The target is a bacterial MaoC-like domain-containing protein. Its site consists of an exposed β-strand edge, the adjoining sheet face, and nearby helices and loops.

Target sequence: MVAEFANAAGDDNPIHHDPEFAATTRFGRPIASGPQTTALLLGLTASHFSKKGAILGLEFWVRFRQPIYADETIRLEWIVVKVTPNEKLKGEIVELRGRIKGQNGKTSLGAKGRVLVTDQL

Starting minibinder, 70 residues: SRLRFLQLFVQEVTGGTSHLREATVEIPEDAPEDTEVTVPVTVYDADGNEVGTETRTVTKAEIESILDDF

Predicted structure:
């Protein structure tokens, strides 16, 4: 999955593809790319809110804090911190805080998000 | 009125394999920090089919820790 994403994104960095190369680095094992882990986390908002209506991503901010290994179990989490009706956009602005937790229980990626949830696109 | 609540939604991913676990938690904002909530967790297979449910117990404090993790 990690190598497949990197190939689809055109990312030839051997740290995502080659276990022997990764073993020579300070990481020791292949790591997921930042774009992949970001896409997984942001994708959870799309999956969650599309069950309730249409969703448009407005803003996301991410911080990469720890490496994520290709074989690692991760937890993608979002909390809704504010919902503001918006008459002009005919929906609700939803403000979110997100994170990816690694297997060691530490935060590997922190995020903030703002999305529009609406019945009308 | 004080009908505000925290909403958490969670997914677990293993090695890029699509063993998804999804839960939504709602806790009143004015509940005590040690409030425990047991929530249903929907389990999906790699093809996105729902294959079961599990339960998990979380505390309000654990959920709110995400606010400090940016």

All structures and outcomes here are model predictions, not experimental measurements.

The binder's first strand pairs with the target backbone from Glu72 to Val80, while its helix and tail lie across the sheet. Each design makes replacements in the running best, initially this starting binder.

On this prediction, L67Y with D69R would make binding weaker. Binder Leu67 originally rests against target Arg97, and binder Asp69 forms a salt bridge with target Arg99. No reliable pose emerges, but reversing a charge among arginines plausibly causes repulsion.

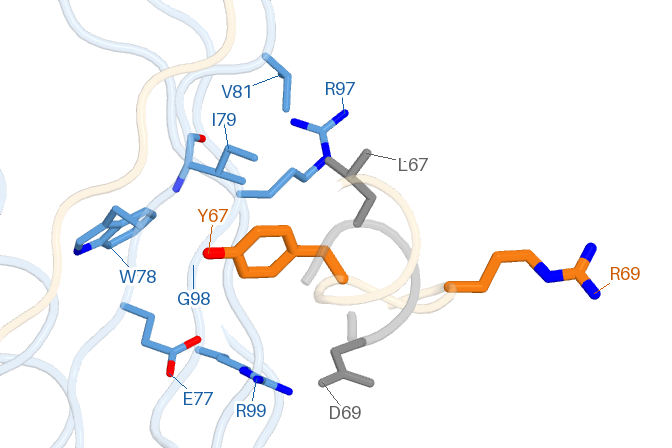
L67Y and D69R near target Arg97 and Arg99, with old side chains gray, new ones orange and target residues blue. Each close-up shows one of several predicted models, with close polar atoms joined by dashes; the text counts only contacts that most of the models share.

When F9H and V13A are introduced, predicted binding holds steady. Binder Phe9 occupies a pocket including target Leu44, Phe49 and Trp78. In the variant the strand slides, pairing His9 with target Leu76 and Ala13 with target Glu72 instead of Ile74. Binder Leu6 reaches target His48 and Phe49, perhaps compensating. Ties leave the running best unchanged.

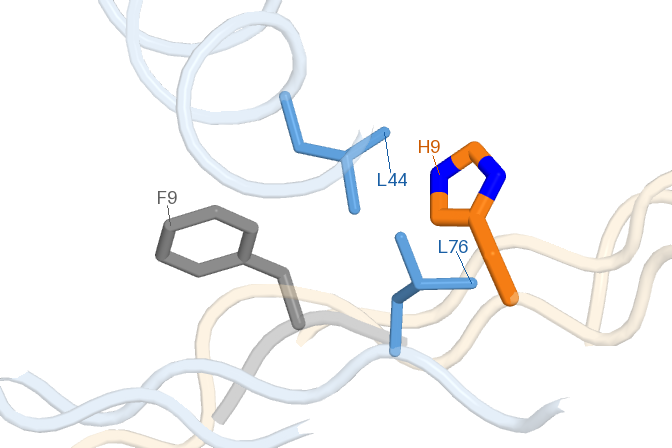
F9H by target Leu44 and Leu76, with the old binder overlaid on the new pose.

Q11V with I66E is a predicted setback. Binder Gln11 normally contacts target Leu44 and Leu76, and binder Ile66 covers the sheet around target Ile79 and Gly98. The variant cannot be placed confidently; burying a carboxylate beside target Glu77 may be costly.

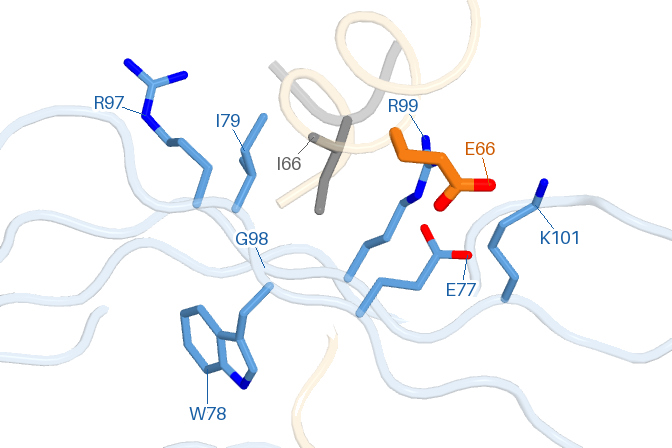
I66E near target Glu77 and Ile79, overlaid on the earlier pose.

Variant L8V with I66L is computed to be affinity-lowering. Binder Leu8 only grazes the target strand, whereas Ile66 is closely packed. Both replacements stay hydrophobic, yet the pose becomes uncertain, suggesting that shape matters at one or both positions.

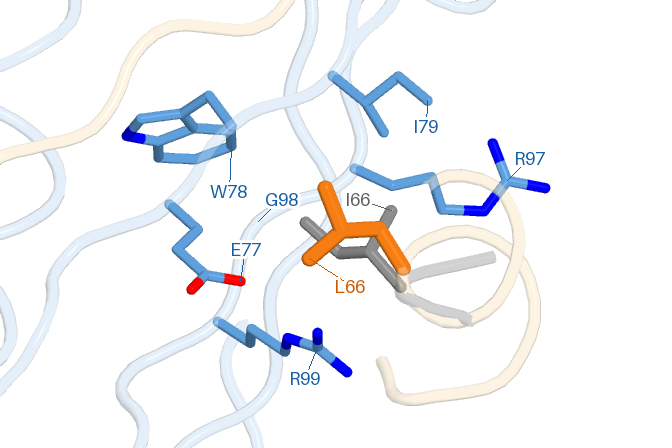
I66L beside target Ile79, Arg97 and Gly98.

The D69L and F70D variant seems, as modelled, to bind less strongly than the running best. It removes the carboxylate that pairs with target Arg99 and the ring lying against target Trp61, Arg63 and Lys112. No dependable pose remains, and either loss could be responsible.

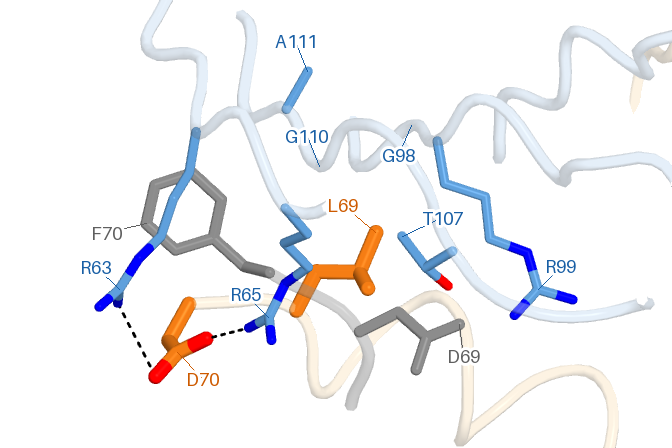
D69L and F70D near target Arg63, Arg65 and Arg99.

Carrying Q7D and V13I, the binder is predicted to bind no differently. Asp7 adds a hydrogen bond to target His48 and a salt bridge to target Lys52, while the larger Ile13 reaches target Leu40. These added contacts do not explain the tie.

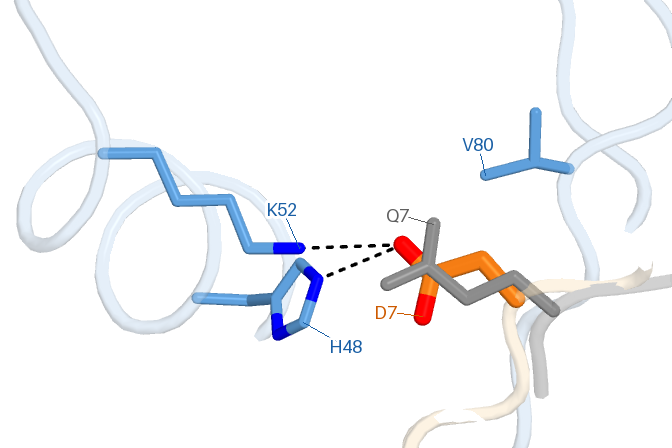
Q7D with target His48, Lys52 and Val80.

On this prediction, T14G with T17V would leave binding about the same. Binder Thr14 loses its hydrogen bond to target Thr73, and position 17 makes no lasting contact either way. The pose shifts, with binder Arg4 replacing Gln7 opposite target Val80, which may offset the loss.

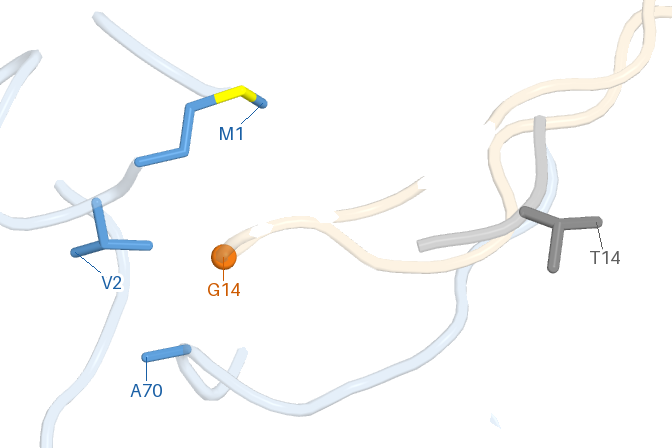
T14G near target Ala70, with the old binder overlaid on the new pose.

When E12Q and S18Y enter the running best, computed binding holds steady. Neutral Gln12 gives up the salt bridge to target Arg75, and Tyr18, like the serine, finds no stable partner. The binder again shifts to pair its Arg4 with target Val80, suggesting that the strand has alternative alignments.

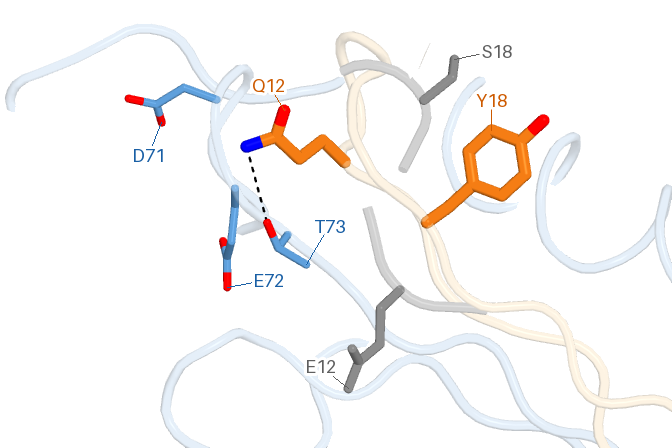
E12Q and S18Y with target Asp71, Glu72 and Thr73, the old binder overlaid on the new pose.

V13R with D69M is likely a setback, according to the model. A long cation replaces the valine against target Leu76, and methionine cannot keep the salt bridge to target Arg99. Without a trustworthy pose, both explanations remain inferences.

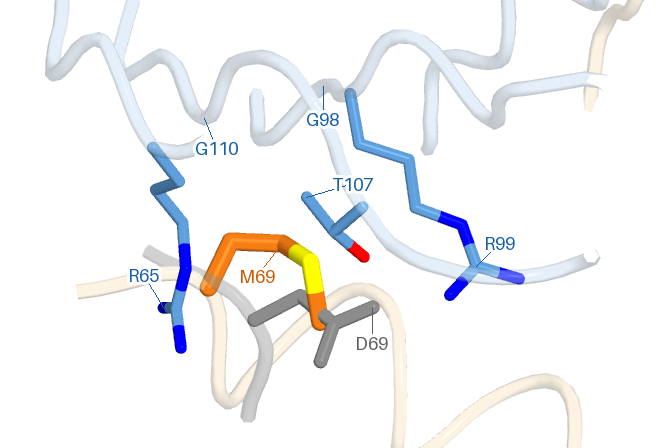
D69M near target Arg65, Arg99 and Thr107.

Variant F9Y with E12Y is predicted to be affinity-preserving. The binder moves, leaving Tyr9 outside the phenylalanine's pocket and Tyr12 without the salt bridge to target Arg75. The hydroxyl may suit that pocket poorly, but the contacts leave the tie unexplained.

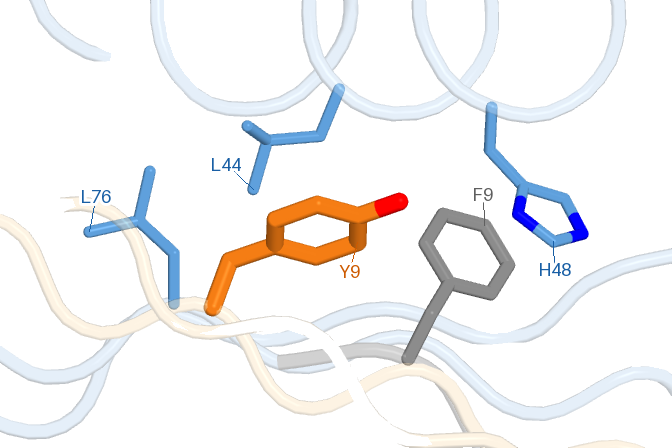
F9Y with target Leu44, His48 and Leu76, the old binder overlaid on the new pose.

In the model, the Q11M and F70H variant appears to bind less strongly. Its placement is unresolved. Histidine is smaller and more polar than phenylalanine and may cover the patch around target Trp61 poorly, though the methionine introduced near target Leu44 could also contribute.

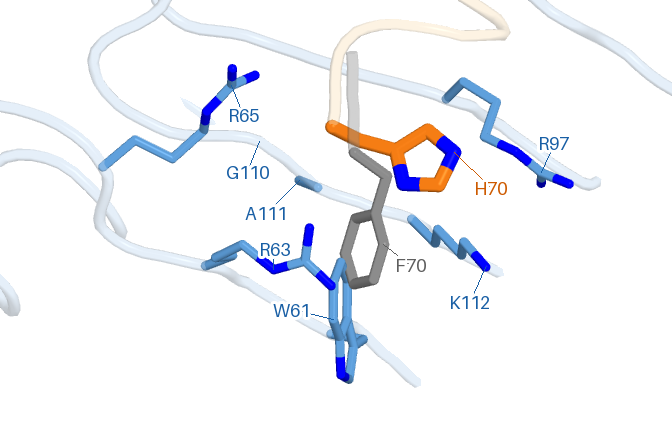
F70H near target Trp61, Arg63 and Lys112.

Carrying Q11R and R56M, the design is predicted to be a stronger binder. Arg11 keeps the glutamine's contacts with target Leu44 and Leu76 and adds a hydrogen bond to target Ser47. Arginine's long stem and polar tip plausibly suit this double role. However, binder position 56 now brushes target Arg75, and packing around target Ile79 rearranges, so the credit is uncertain. Although binder Glu22 loses its salt bridge to target Lys51, this design becomes the running best.

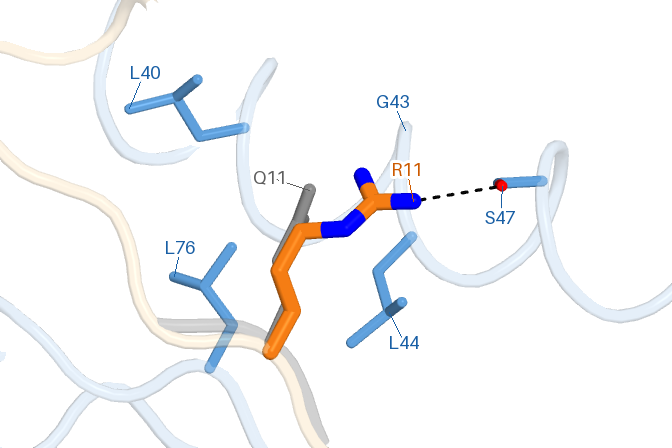
Q11R with target Leu44, Ser47 and Leu76.

On this prediction, V13L with I66Y would weaken binding. Leu13 gains contact with target Leu40 and Leu76. Tyr66 hydrogen-bonds to target Glu77 but loses the isoleucine's packing against target Arg97 and Gly98, so the bulky ring may fit the sheet less well.

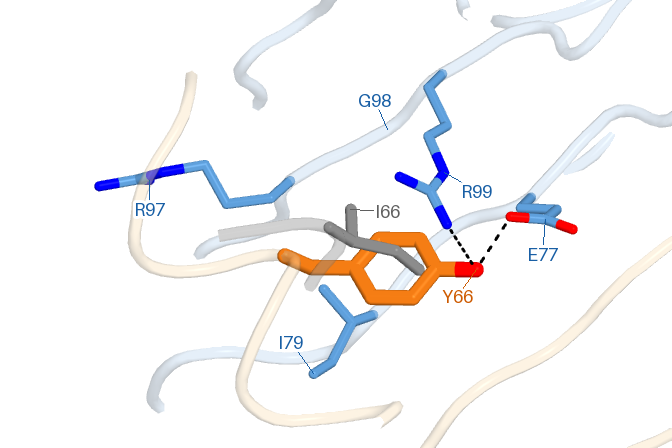
I66Y with target Glu77, Arg97 and Gly98.

When S65L and D69E are introduced, modelled binding declines. Binder Leu65 cannot make the serine's hydrogen bond to target Arg99. Binder Glu69 keeps the salt bridge to that arginine but loses the one the running best makes with target Arg65. Preserving charge evidently need not preserve every contact.

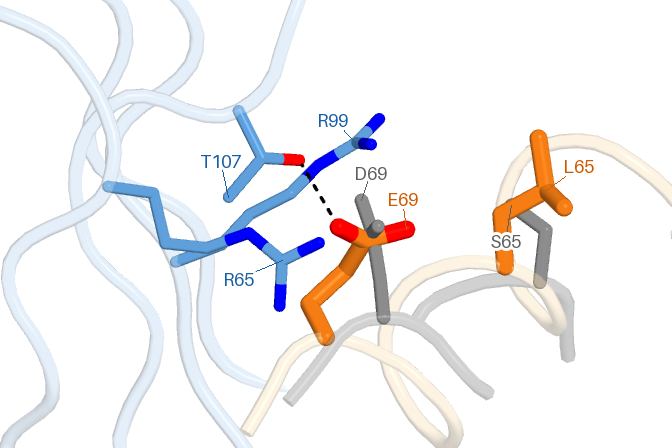
S65L and D69E with target Arg65, Arg99 and Thr107.

Q7E with L67R is a predicted improvement. Glu7 retains its backbone pairing with target Val80 and adds a hydrogen bond to target His48 and a salt bridge to target Lys52. Arg67 trades the leucine's contacts with target Ile79 and Arg97 for Val81. Asp7 made the same bonds in a design that only tied, so the gain may reflect glutamate's longer reach, Arg67 or the different background. Both replacements are kept.

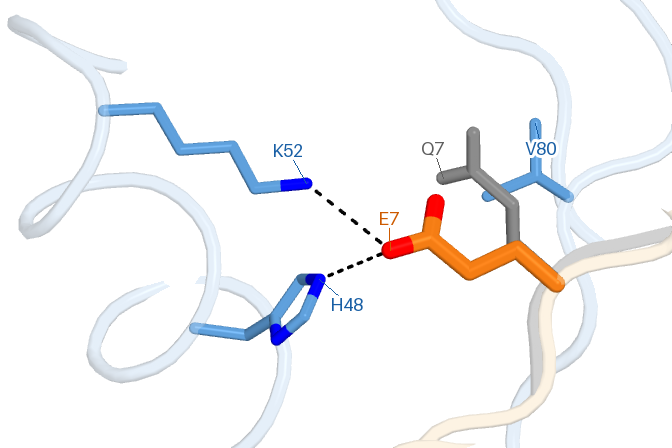
Q7E with target His48, Lys52 and Val80.

Variant T14S with G16L is computed to be affinity-enhancing. Binder Gly16 hardly meets the target, whereas Leu16 nestles among target Ala32, Leu40, Ala70 and Ile74. Covering this hydrophobic patch probably outweighs the hydrogen bond to target Thr73 lost with Ser14, although neither replacement is tested alone. Both are carried forward.

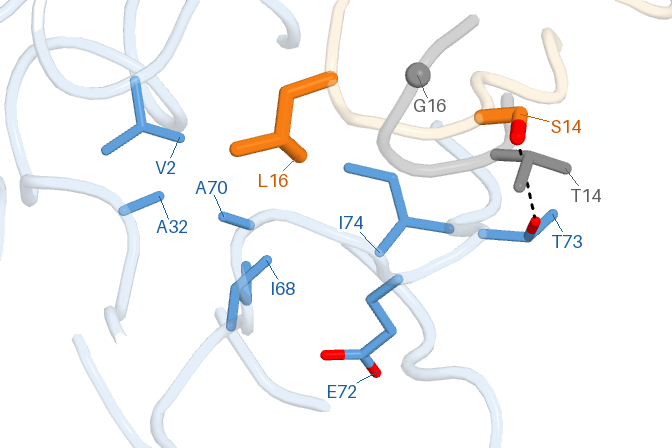
G16L and T14S near target Ala32, Ala70, Thr73 and Ile74, with the old binder overlaid on the new pose.

This design is the overall best, combining Q7E, Q11R, T14S, G16L, R56M and L67R. It is predicted to bind far better than the start, with a confidently modelled interface.

Final sequence: SRLRFLELFVREVSGLTSHLREATVEIPEDAPEDTEVTVPVTVYDADGNEVGTETMTVTKAEIESIRDDF

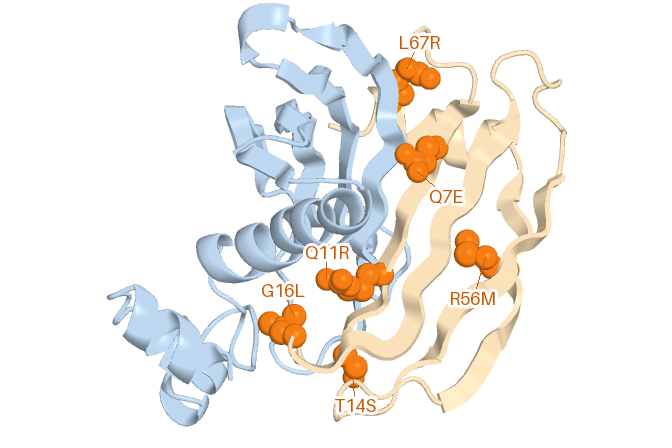
The final complex, with the target pale blue, the binder pale orange and side chains changed from the start as orange spheres.

The predictions favor a binder strand paired along the target's exposed edge. On the binder, they favor glutamate at 7 facing target His48 and Lys52, arginine at 11 reaching target Ser47, a modest hydrophobic residue at 13, and leucine at 16 covering the patch around target Leu40. Binder Phe9 fills the pocket by target Trp78, although designs replacing it can tie by shifting pose.

The binder's helix and tail appear less forgiving, with the caveat that every replacement comes paired with another. There the predictions favor keeping a hydrogen-bonding Ser65, a β-branched Ile66, a short acidic Asp69 and an aromatic Phe70. They argue against charging or reshaping position 66, removing or lengthening the acid at 69, and making position 70 polar.